An arginine on a helix of a bacterial ester cyclase stood out at this binding site, a positive charge set beside a run of largely hydrophobic residues. The binder was a nanobody. All structures and outcomes here came from model predictions, and none from experiment.

Target sequence: MSLDENREVVRLYSDELWGAGRIELIEQLFAPDFVDRHPDAIPDRPPGRKGIKHDVERVRGMFPDFAMKTEEIICEDDRAGLFWSATASQAATGKQITMSGMQIFRLRDGQIVERWSVFDRAGVMRQLGAG

Starting nanobody: QVQLVESGGGLVQPGGSLRLSCAASGFTISNAHMTWVRQAPGKGPEWIATIFADGKTNYDDSTKGRFTISRDNAKNTLYLQMTSLKPEDTALYYCAKEPPFFGVDTEDGSYYRGPGTQVTVSS

Predicted complex (target, then binder):
Amino acid sequence: MSLDENREVVRLYSDELWGAGRIELIEQLFAPDFVDRHPDAIPDRPPGRKGIKHDVERVRGMFPDFAMKTEEIICEDDRAGLFWSATASQAATGKQITMSGMQIFRLRDGQIVERWSVFDRAGVMRQLGAG
Amino acid sequence: QVQLVESGGGLVQPGGSLRLSCAASGFTISNAHMTWVRQAPGKGPEWIATIFADGKTNYDDSTKGRFTISRDNAKNTLYLQMTSLKPEDTALYYCAKEPPFFGVDTEDGSYYRGPGTQVTVSS
């Protein structure tokens, strides 16, 4: 497993899974034993791979114009970091929101086995709640 | 304000069917992600199914094929059709409105649940 292979996994995660909604890639990109170390605050979110599918479908279902940009990918050993930005509009109001965030991934044999996530939840809430 | 009210629960024999309803007010359900969850006594909550704003659905494997989530946007109402009920399906069933991003709350608050409706599957 090479750093180039890990970079491509993260690129597909960002550009294709999230950016194009290609949820069929989940079984390719994530290990069966994947653990999400910082799951979101939704109390009833499904664990593991199902949680990833739930996340992508939730965001893209709410925001059909969701657009994600890969800003930076770094890789070292079995770890990768992703810095991303995104825009979306609420369909009902046309209200624009912007955000950015980061993930750290641990990979094994070309698949993601762990994910840590951060983004500015308060900033998104202010943009949605200011309306 | 957001309000969710479940109905349609009750006592049913094994193998029976029920349709649960969740009447929503204070928001338009076709603009939200809507979820059914159940909780049996002494157990943690168990996610059943979600219908996303775009109409796509996702189900937990344990109830897939027996339970169907749907909505009537004109009535602003969410449904759970349950068939082939088993004693292990006995639980408090509640509907929920999910926020759009990674647990991020919407302008009208946070993750909302109704009070629930009891389903008891017993001989």

Numbering ran sequentially along each chain, without an antibody scheme. The arginine, target R58, initially met binder H33 in CDR1 and F52 in CDR2. CDR3 reached hydrophobic residues and the target's I42–D44 loop, while the framework supplied salt bridges. Each mutant was compared with the working design, the best so far, from which it was made.

## Mutant 1

Swapping H to Y at position 33 and D to P at position 54 was predicted to be damaging. Binder H33 had hydrogen-bonded to the target's R58 backbone and touched M62, while binder D54 had rested on target G61. The mutant could not be placed reliably, leaving the cause unclear.

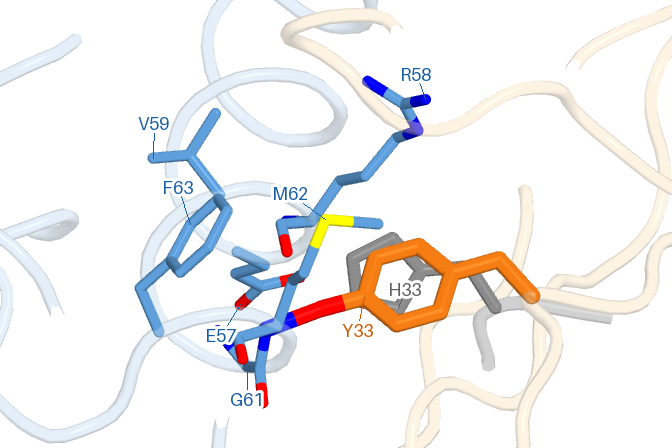
H to Y at position 33, with the old side chain gray, the new one orange and target residues, including R58 and M62, blue. In every panel, a dashed line is a polar contact in that particular model; a bond that most other predictions lack is treated as absent in the text.

## Mutant 2

F to D at position 101, with Y to W at position 111, was predicted to be severely damaging. Binder F101 had contacted target V124, and binder Y111 had lain against target I42 and P43, hydrogen-bonding to D44. No dependable complex emerged. Charge in hydrophobic surroundings and loss of the tyrosine hydroxyl were both plausible costs.

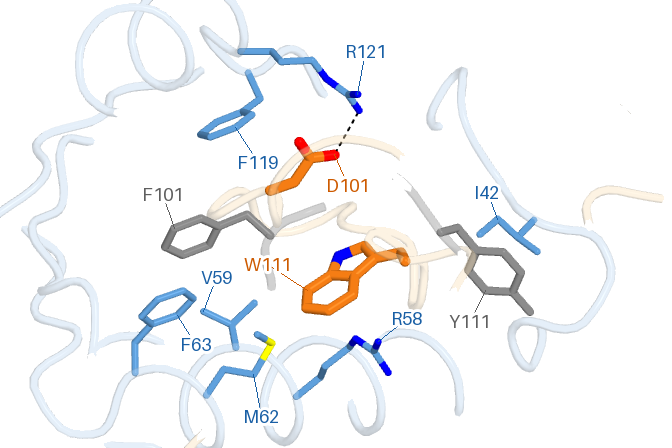
F to D at position 101 and Y to W at position 111, with target I42, F63 and F119.

## Mutant 3

D to N at position 54 and F to P at position 101 were together predicted to be strongly advantageous, and both entered the working design. Binder N54 stayed on target G61. The pose shifted, and P101 sat against target R58, V59, M62 and F63, whereas phenylalanine had met V124. Binder F102 and V104 also reached F63, and binder N58 gained a hydrogen bond to target E57. Compact, rigid proline probably suited this patch, though its share was not isolated.

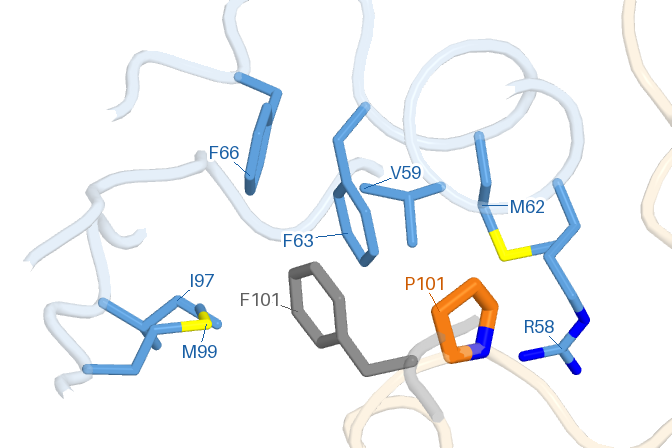
F to P at position 101, with target R58, V59, M62 and F63.

## Mutant 4

Combining H to R at position 33 with P to Y at position 101 was predicted to be very damaging. Both original residues had touched target R58 and M62. The new contacts were uncertain, but arginine may have repelled R58, or tyrosine may have crowded the patch.

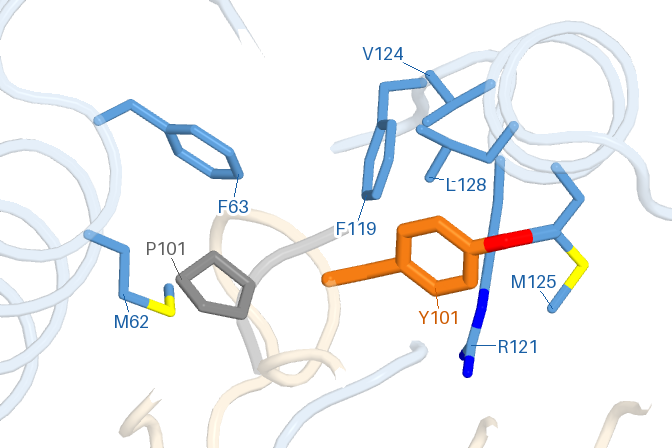
P to Y at position 101, with target M62, F63 and V124.

## Mutant 5

For E to Q at position 98 with Y to L at position 111, the predicted effect was heavily damaging. Binder E98 had formed a salt bridge with target R58. Glutamine hydrogen-bonded to target H54, R58 and the D44 backbone, but offered no opposite charge. Leucine kept tyrosine's contact with target P43 and lost D44. Either CDR3 loss could have mattered.

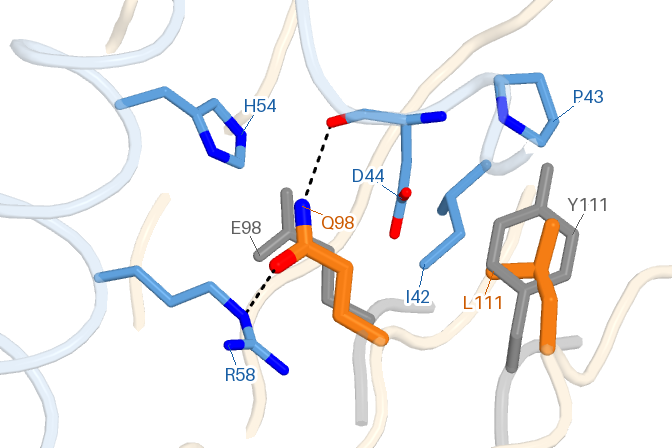
E to Q at position 98 and Y to L at position 111, with target P43, D44, H54 and R58.

## Mutant 6

N to D at position 58, alongside P to S at position 101, was predicted to be advantageous, and both were carried forward. Binder N58 had hydrogen-bonded to target K53 and E57; aspartate instead formed salt bridges with target K50 and K53, an apparently better match for two lysines. Serine retained target V59, M62 and F63 and hydrogen-bonded to the R58 backbone.

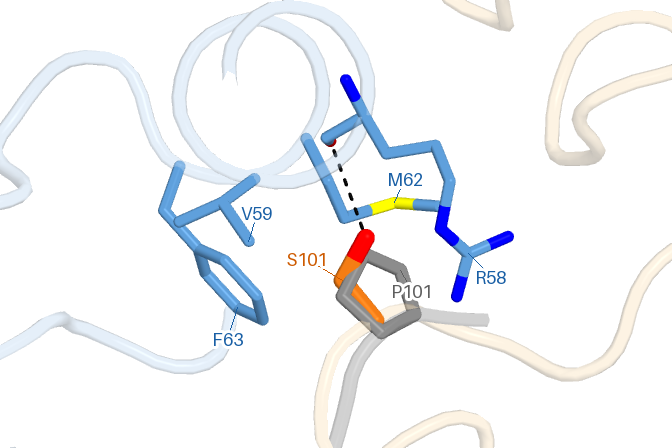
P to S at position 101, with target R58, V59, M62 and F63.

## Mutant 7

Swapping A to K at position 53 and S to P at position 101 was predicted to be advantageous, giving a new working design. Binder K53 leaned on target M62, which alanine had only grazed. Proline traded serine's hydrogen bond for packing against target R58, and binder D58 was retained. Fuller coverage of the helix may have explained the gain.

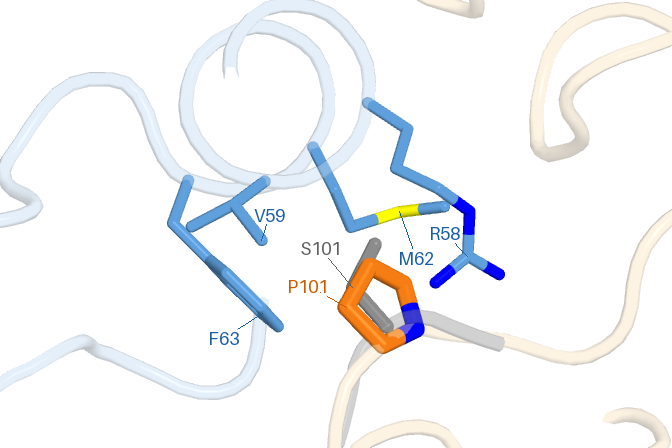
S to P at position 101, with target R58, V59, M62 and F63.

## Mutant 8

F to S at position 52 and F to I at position 102 were jointly predicted to be severely damaging. Binder F52 had covered target H54, E57 and R58, and binder F102 had met target V59, M99 and F119. The placement became unreliable, perhaps because smaller side chains could not replace two broad rings.

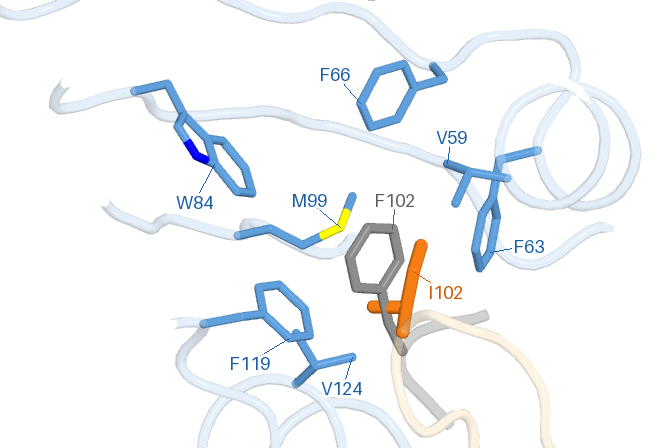
F to I at position 102, with target V59, M99 and F119.

## Mutant 9

Pairing N to S at position 54 with Y to V at position 111 was predicted to be highly damaging. Asparagine had touched target G61, and tyrosine had contacted target P43 and hydrogen-bonded to D44. Valine's side chain could not make that bond, though without a trustworthy structure this remained only a possible cause.

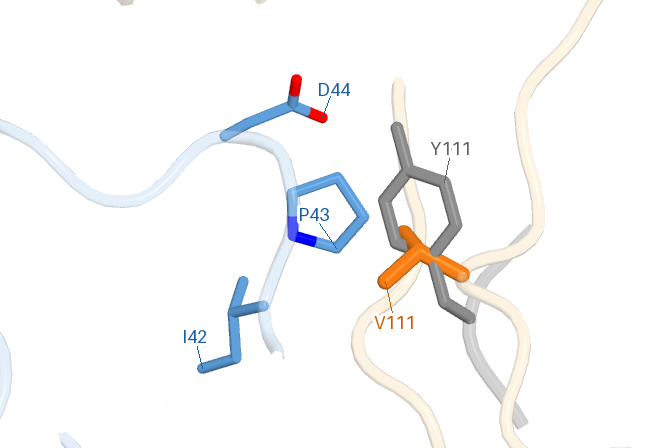
Y to V at position 111, overlaid on the earlier pose, with target I42, P43 and D44.

## Mutant 10

With N to S at position 54 and P to M at position 101, the predicted effect was damaging. Serine only brushed target G61. Methionine kept target V59 and F63 and reached M99, but gave up R58 and M62, while binder V104 lost target F63 and Q90. A long, flexible side chain may have unsettled CDR3.

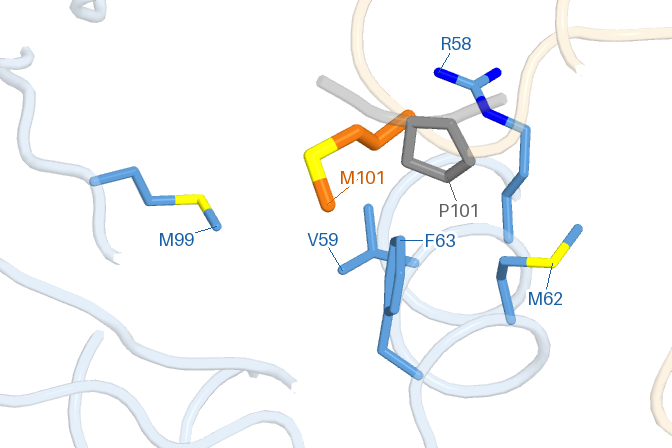
P to M at position 101, with target V59, F63 and M99.

## Mutant 11

E to Q at position 98 plus P to D at position 100 was predicted to be very damaging. Binder E98 had engaged target H54 and R58, whereas binder P100 had scarcely reached R58. No reliable arrangement was found. An acid two positions along apparently could not stand in for the glutamate.

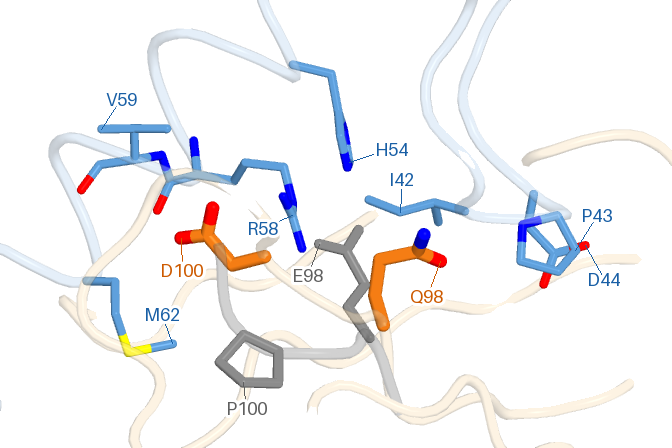
E to Q at position 98 and P to D at position 100, overlaid on the earlier pose, with target H54 and R58.

## Mutant 12

Changing H to Y at position 33 and F to L at position 52 was predicted to be severely damaging. Tyrosine preserved the hydrogen bond to target R58 but lost G61 and M62. Leucine held only target E57, giving up H54 and R58. Binder K53 and N54 also lost their helix contacts, suggesting a looser fit across CDR1 and CDR2.

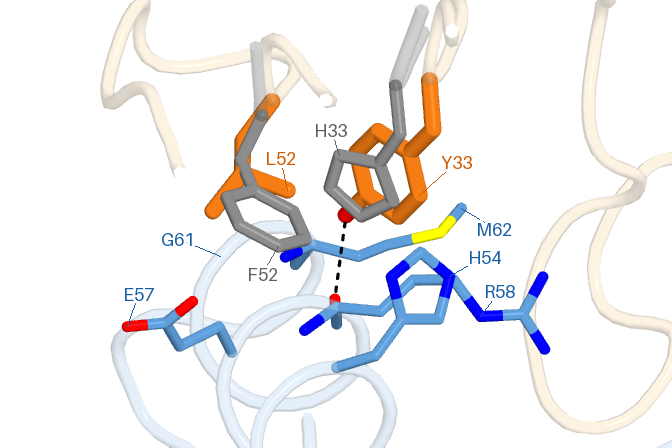
H to Y at position 33 and F to L at position 52, with target H54, E57, R58 and M62.

## Mutant 13

F to Y at position 52, with Y to F at position 111, was predicted to be strongly damaging. The new contacts could not be established. One added hydroxyl may have fitted poorly against target H54, E57 and R58, while the one removed may have cost the hydrogen bond to target D44.

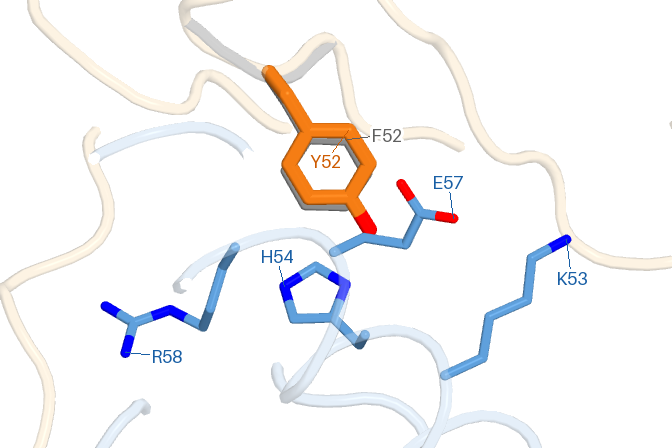
F to Y at position 52, overlaid on the earlier pose, with target H54, E57 and R58.

## Mutant 14

Together, K to L at position 56 and P to S at position 101 were predicted to be damaging. Lysine had grazed target E57, and leucine found no lasting partner. Serine again replaced packing on target R58 with a bond to its backbone. Read alongside mutant 7, this hinted that mutant 6 owed its gain to aspartate.

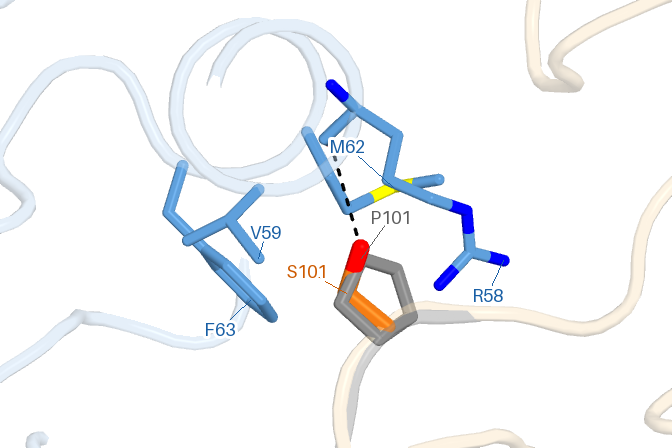
P to S at position 101, with target R58, V59, M62 and F63.

## Mutant 15

S to K at position 30 and K to V at position 53 were predicted to be tolerated, with little net change, so the working design stood. Neither residue at position 30 held the target steadily. Valine only skimmed target G61 and M62, suggesting that lysine's packing on M62 was dispensable.

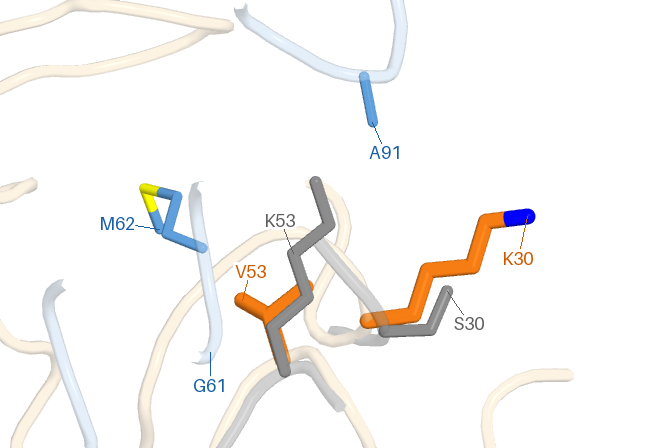
K to V at position 53 and S to K at position 30, with target G61, M62 and A91.

## Mutant 16

Swapping E to R at position 98 and G to M at position 103 was predicted to be heavily damaging. Arginine formed a salt bridge with target D44 but lay close to target R45 and R58, probably turning glutamate's attraction to R58 into repulsion. Methionine pressed against target R121, which glycine had hardly touched.

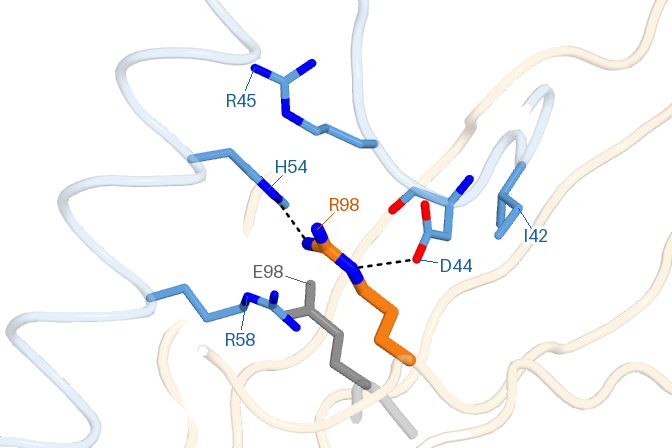
E to R at position 98, with target D44, R45 and R58.

## Mutant 17

D to Q at position 58 with V to H at position 104 was predicted to be highly damaging. Aspartate had paired with target K50 and K53, and valine had rested on target F63 and Q90. The mutant's pose was uncertain; lost charge and added polar bulk were both possible causes.

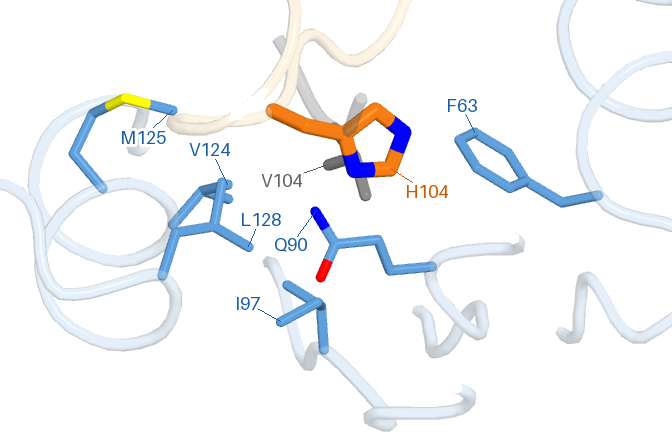
V to H at position 104, overlaid on the earlier pose, with target F63 and Q90.

## The resulting design

Mutant 7 was best overall, predicted to be far better than the start, with a confidently modelled interface. It differed from the start by binder K53, N54, D58 and P101.

Final sequence: QVQLVESGGGLVQPGGSLRLSCAASGFTISNAHMTWVRQAPGKGPEWIATIFKNGKTDYDDSTKGRFTISRDNAKNTLYLQMTSLKPEDTALYYCAKEPPPFGVDTEDGSYYRGPGTQVTVSS

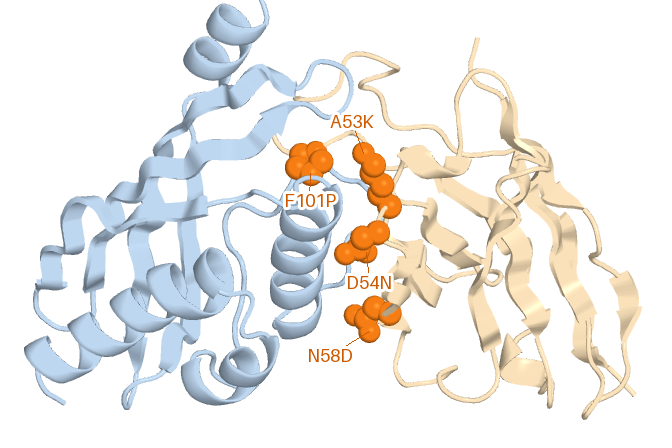
The whole final complex, with the target pale blue, the binder pale orange and side chains differing from the start as orange spheres.

Because swaps came in pairs, preferences at single positions remained inferences. The predictions favored compact proline at binder position 101 against target V59, M62 and F63. They also favored two binder acids, E98 facing target R58 and D58 facing target K50 and K53. Binder H33 and F52 covered the R58 helix, F102 and V104 extended the hydrophobic packing, and Y111 supplied a ring and hydroxyl for target P43 and D44. Binder positions 30 and 53 appeared permissive.

The predictions argued against neutralizing either acid, placing positive charge beside target R58, putting bulk or charge at binder position 101, and making even conservative swaps of the interface rings.